User: The target is a DUF960 domain-containing protein from Enterococcus.
Target sequence: MFDNSQKRYVTRGVNTQISHQIQLACWRLIDRENQLDNELDYLQIFEFEVLTPRHLAIIHRQEEPERINRIIIELIECTILDTEKLWVIDDGSTQTMLLPEEY
Starting nanobody, numbered sequentially: DVQLQESGGGSVQAGGSLTLSCTASGLDSSRTDFGWYRQAPGKERELIATIFRNGNIKYKDSVQGRFIITRDNTGDNTKSTVTLQMNRLKPEDTAVYYCNTRDLRKGLSTWGQGTRVTVSS

The predicted pose of the binder on its target:
Amino acid sequence: MFDNSQKRYVTRGVNTQISHQIQLACWRLIDRENQLDNELDYLQIFEFEVLTPRHLAIIHRQEEPERINRIIIELIECTILDTEKLWVIDDGSTQTMLLPEEY
Amino acid sequence: DVQLQESGGGSVQAGGSLTLSCTASGLDSSRTDFGWYRQAPGKERELIATIFRNGNIKYKDSVQGRFIITRDNTGDNTKSTVTLQMNRLKPEDTAVYYCNTRDLRKGLSTWGQGTRVTVSS
């Protein structure tokens, strides 16, 4: 899952509610798992917790094999985050970042 | 309730073939994805083949070109039969094979009980 040959897409809902810094952090988390040769589920789940005005916890989880990781990033100025959850789905041909309600 | 039943496991010599079958009922087959997983003794369960609701197929590199997944839905989409044709079997293919179905909209994942495949050298 999440082969380098697949095209990546982001929905309009994600682009309006989640700043590009946070989107890139989520893509990099997927790419890191691939670099470590860890098995990726086709649904990648991200959950967000604002710790301070400058620090965001990102919880990255998948269902099978069950995996959960937590990282903290330092936010740049003017960051937008209007949602607590984000999905990335591999549908066999493309990779799409979307809000769960958009599915 | 979704029900899954695997069949077709058994023992075979290296180089042989087996066909696994998974019959699923109690679901909407137009909205579900299917996966074949396997678990060798002492190892984590691994995904080896997926057939998505859109008909796209993915294989793990270790089985690509040897295994063939197919899916046949009833016309009313209430039942599916998913098969895994396993060719040129190797001793390292020895495992319990599980069929899995997911409906991401409902957050549902259902597993079969598994079928054992043993490949002798």

Reply: All structures and binding effects here are inferred by computation, not observed.

User: The binder's K58, in CDR2, lies against target M1 and G92, hydrogen-bonds to Q6 and forms a salt bridge with D90. Good or bad for binding: K58→R?

Reply: Bad, by prediction. Arginine keeps the other partners but loses G92, and binder T50 leaves M1. The broader side chain may fit less snugly.

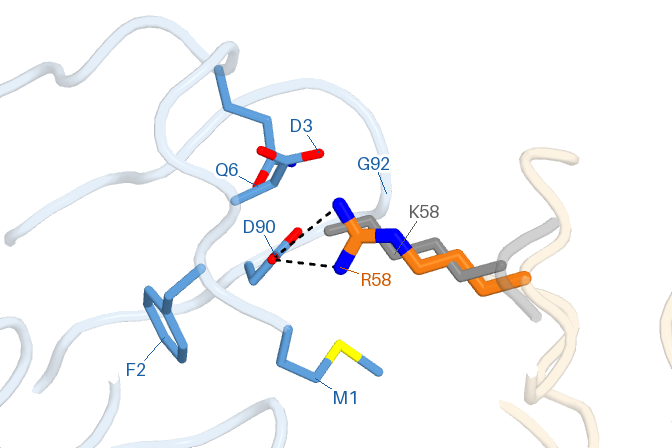
K58→R beside target M1, Q6, D90 and G92, with the old side chain gray, the new one orange and target residues blue. Only one of the repeated predictions is pictured each time, with dashes for its possible hydrogen bonds; the discussion ignores those that don't recur across predictions.

User: Binder S29 in CDR1 and G107 in CDR3 have no steady target contact. Does S29→A/K58→R/G107→R strengthen the hold on the target?

Reply: Yes, predicted binding strengthens, making this the best design so far. R107 forms a salt bridge with target E63 and rests on W87, while A29 makes no steady contact. Since K58→R alone does worse, R107 plausibly supplies the gain, though it is not isolated.

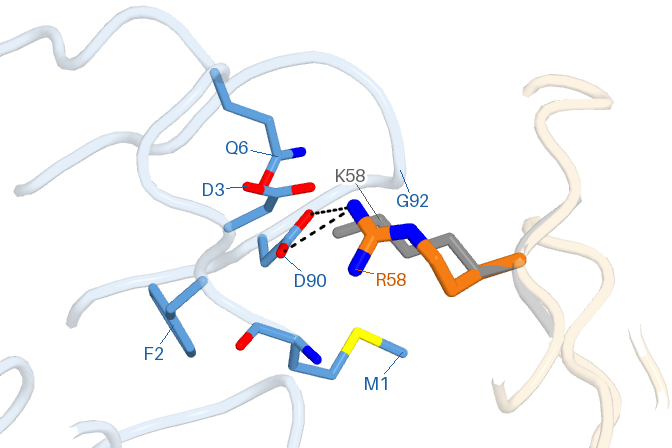
K58→R with target M1, Q6, D90 and G92.

User: Binder F34, in CDR1, has no lasting contact with the target. Say whether F34→M raises binding.

Reply: It does in the prediction, and M34 is carried forward. It makes no steady contact either, so the contacts don't explain the gain.

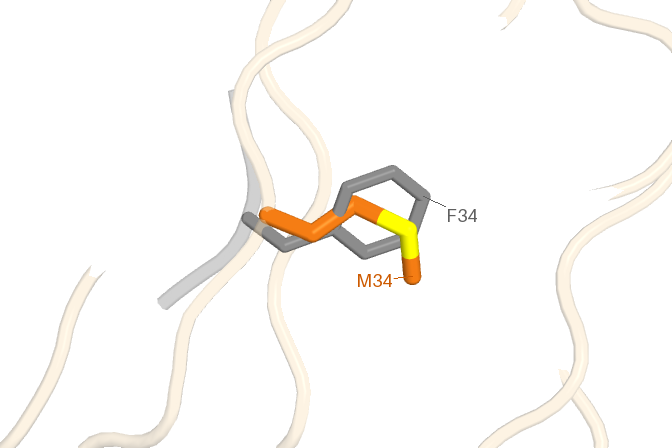
F34→M, with no target residue close enough to draw.

User: Binder D33 hydrogen-bonds to and lies against target Y42, while K106 in CDR3 has no stable partner. Statement: D33→N/K106→L would impair recognition. True?

Reply: Not true; predicted recognition improves, and both mutations stay. N33 still rests on Y42, and L106 has no steady contact. Removing a negative charge near an acidic surface may help, but the two effects cannot be separated.

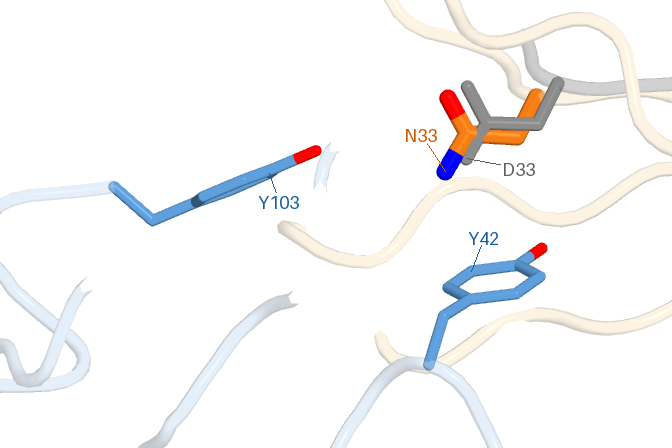
D33→N with target Y42 and Y103.

User: Binder R58 now touches target M1 and G92 and pairs with D90. Does R58→L impair binding?

Reply: No, it improves modelled binding and gives the best design so far. Leucine gives up the salt bridge but keeps M1 and G92, suggesting that nonpolar fit matters more here than charge. Binder N56 gains a hydrogen bond to target D91 and binder E44 meets P65, although binder E46 nears the like-charged E39, and N33 and F52 lose some packing.

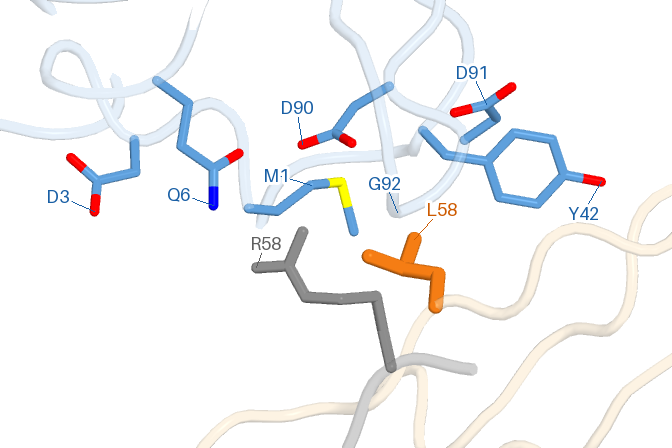
R58→L with target M1, D90 and G92.

User: In that design, binder N33 hydrogen-bonds to target Y42, and L58 sits against M1 and G92. Good or bad: N33→F/L58→N?

Reply: Very bad, by prediction. No reliable binding pose emerges. Phenylalanine cannot make the hydrogen bond and asparagine is less suited to nonpolar packing, so either could be responsible.

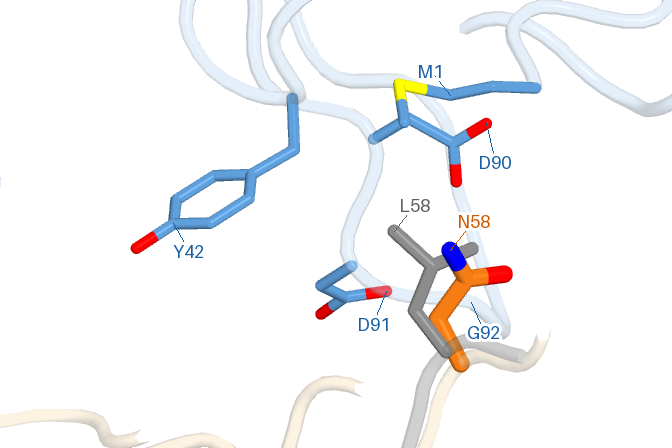
L58→N laid onto the earlier design's pose, near target M1 and G92.

User: Binder R102, in CDR3, forms salt bridges with target D41 and E63 and leans on Y42. Does R102→I strengthen the hold?

Reply: No, predicted binding gets much weaker, and the model cannot place the binder with confidence. A short, uncharged side chain probably leaves both acidic residues without this partner.

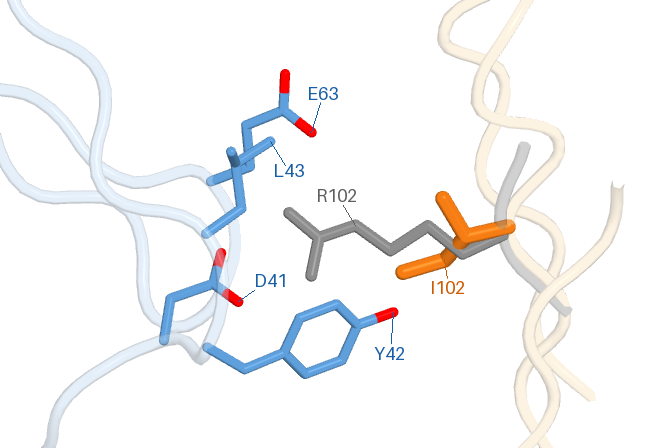
R102→I laid onto the earlier design's pose, near target D41, Y42 and E63.

User: Take the same arginine, with its contacts to target D41, Y42 and E63. Say whether R102→K raises binding.

Reply: It doesn't; computed binding is about flat, so arginine stays. Lysine keeps only the E63 bridge, while binder Y37 picks up D41 and a few contacts elsewhere lapse. Set against isoleucine, this suggests that a long, positive side chain is what counts.

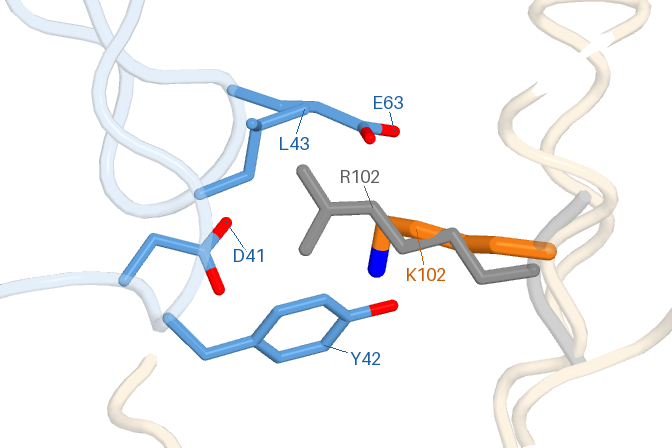
R102→K with target D41, Y42 and E63.

User: Binder N54, in CDR2, hydrogen-bonds to target D91. Statement: N54→R would impair recognition. True?

Reply: True, predicted recognition is badly impaired, with no dependable pose. Although its charge complements aspartate, arginine may be too long for this close hydrogen bond.

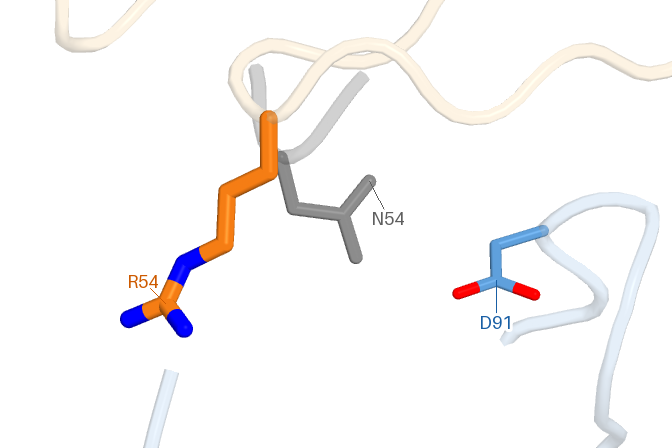
N54→R laid onto the earlier design's pose, near target D91.

User: Binder F52 in CDR2 rests on target Y42 and D91, and L58 on M1 and G92. L104 in CDR3 nestles among target Y42, L43, W87 and Y103. Does F52→V/L58→I/L104→A impair binding?

Reply: Yes, predicted binding is severely impaired. V52 keeps only D91, A104 keeps only W87 and Y103, and I58 touches M1, Y42 and D91. Shrinking two hydrophobic side chains around Y42 likely leaves gaps, though no single mutation can be blamed.

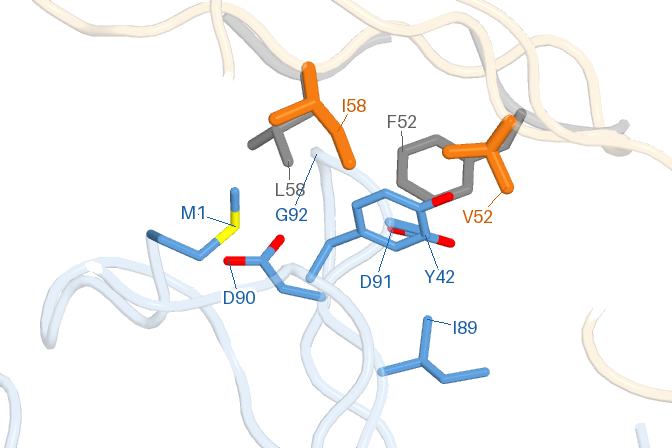
L58→I and F52→V with target M1, Y42, D91 and G92.

User: In the binder's CDR2, R53 lies on target Y103, N56 touches and hydrogen-bonds to D91, and I57 grazes D91 and G92. Good or bad: R53→W/N56→Q/I57→T?

Reply: Very bad in the prediction. The binder adopts a different pose, where W53 hydrogen-bonds to the backbone of target L51 and rests on T52, Q56 meets target P53, and T57 brushes it. The mutations may together spoil the loop's fit around D91.

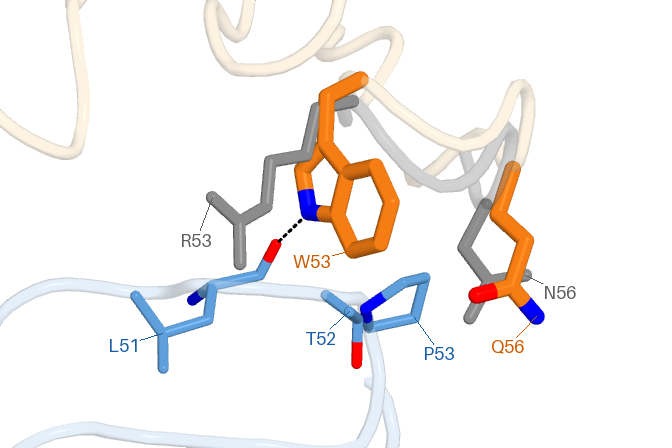
N56→Q and R53→W with target L51, T52 and P53, the old binder laid onto the new pose.

User: Binder L104 contacts target Y42, L43, W87 and Y103. Does L104→P strengthen the hold?

Reply: No, predicted binding gets weaker. Proline retains W87 and Y103 but loses Y42 and L43, and a new salt bridge from binder K60 to target E39 does not make up the difference. Leucine's reach probably fills this hydrophobic patch better.

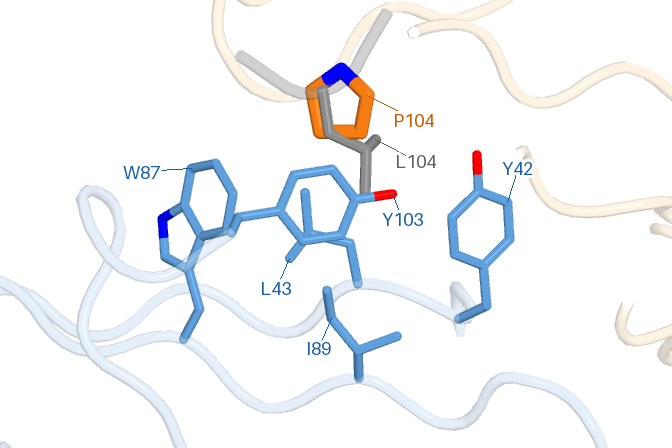
L104→P with target Y42, L43, W87 and Y103.

User: Binder N54 and N56 both hydrogen-bond to target D91. Say whether N54→G/N56→D raises binding.

Reply: It doesn't; it sharply lowers predicted binding, and no convincing pose remains. Glycine removes one side-chain donor, and aspartate replaces the other with a charge likely to repel D91. Their separate costs are unknown.

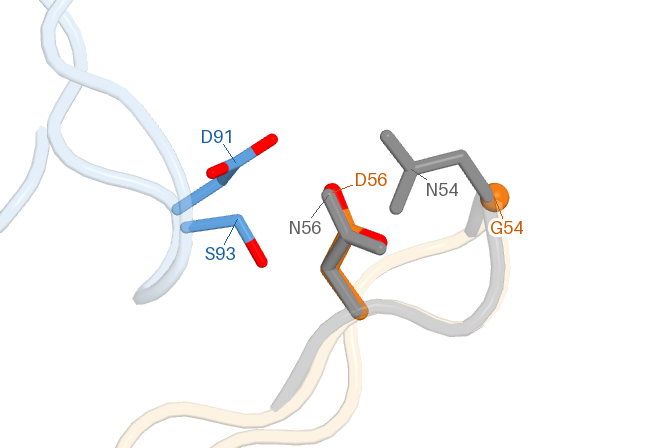
N56→D and N54→G laid onto the earlier design's pose, near target D91 and S93.

User: Binder L58 touches target M1 and G92, and R102 engages D41, Y42 and E63. Statement: L58→Y/R102→I would impair recognition. True?

Reply: True, modelled recognition is far poorer and the pose is uncertain. R102→I does that alone, so this mutant says little about tyrosine at 58.

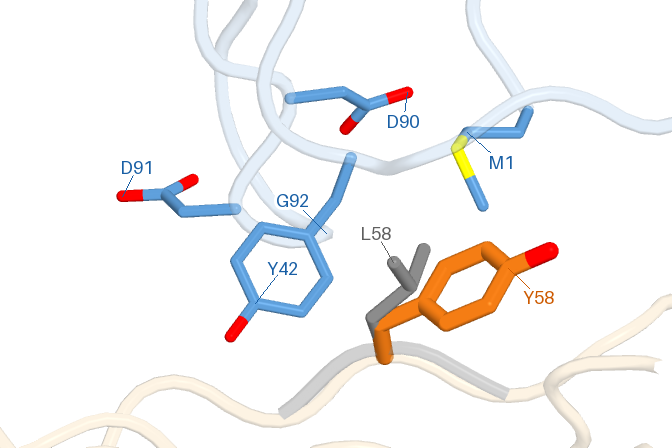
L58→Y laid onto the earlier design's pose, near target M1 and G92.

User: Binder R53 rests on target Y103, L58 on M1 and G92, and L104 on Y42, L43, W87 and Y103. Does R53→W/L58→F/L104→F impair binding?

Reply: Yes, predicted binding falls steeply. W53 touches D91 and Y103, but F58 only skims M1, and F104 loses L43 and W87. Bulky rings may seat poorly where leucines fit, though this mutant isolates none of them.

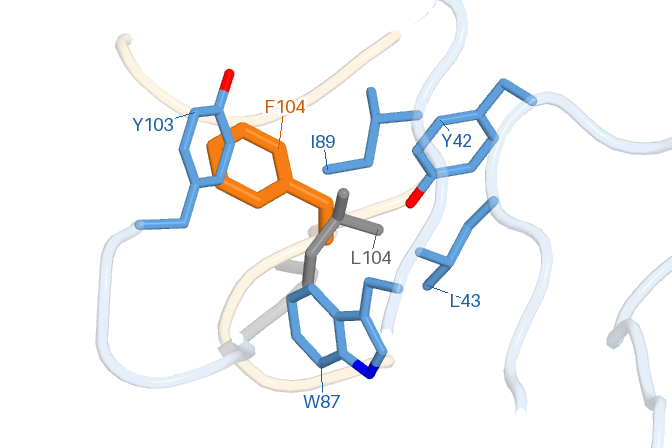
L104→F with target Y42, L43, W87 and Y103.

User: Binder F52 lies against target Y42 and D91. Good or bad: F52→Y?

Reply: Very bad, by prediction, with no trustworthy pose. The added hydroxyl may crowd a tight site or be buried without a partner.

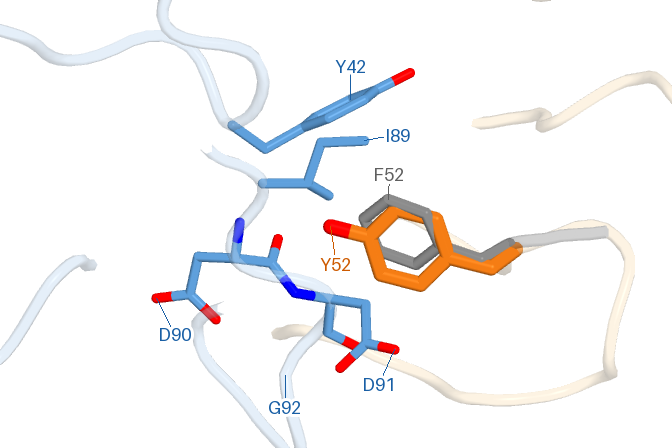
F52→Y laid onto the earlier design's pose, near target Y42 and D91.

User: Which design is best overall, and what does this target want?

Reply: The best carries S29→A/D33→N/F34→M/K58→L/K106→L/G107→R. It is predicted to bind far better than the start, with a confidently modelled interface.
Final sequence: DVQLQESGGGSVQAGGSLTLSCTASGLDASRTNMGWYRQAPGKERELIATIFRNGNILYKDSVQGRFIITRDNTGDNTKSTVTLQMNRLKPEDTAVYYCNTRDLRLRLSTWGQGTRVTVSS

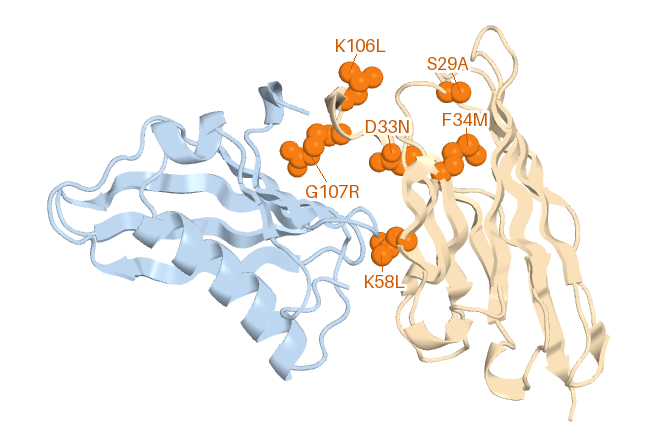
The final complex, with the target pale blue, the binder pale orange and side chains that differ from the start as orange spheres.

The predictions favor close hydrophobic packing around target Y42, with binder F52 on one side and L104 extending to L43, W87 and Y103. At binder position 58, they prefer leucine against target M1 and G92, even at the cost of a salt bridge.

For the target's acidic residues, they favor arginine or lysine at binder 102, facing D41 and E63, and compact asparagines at 54 and 56, hydrogen-bonding to D91. The best design also pairs binder R107 with target E63 and N33 with Y42, while framework Y37, R45 and W111 surround target E64.

They argue against isoleucine at 102, arginine at 54, tyrosine at 52 and proline at 104. Less certainly, since the evidence comes from combined mutations, they disfavor shrinking 52 or 104, adding aromatic bulk at 58 or 104, and placing a negative charge beside target D91.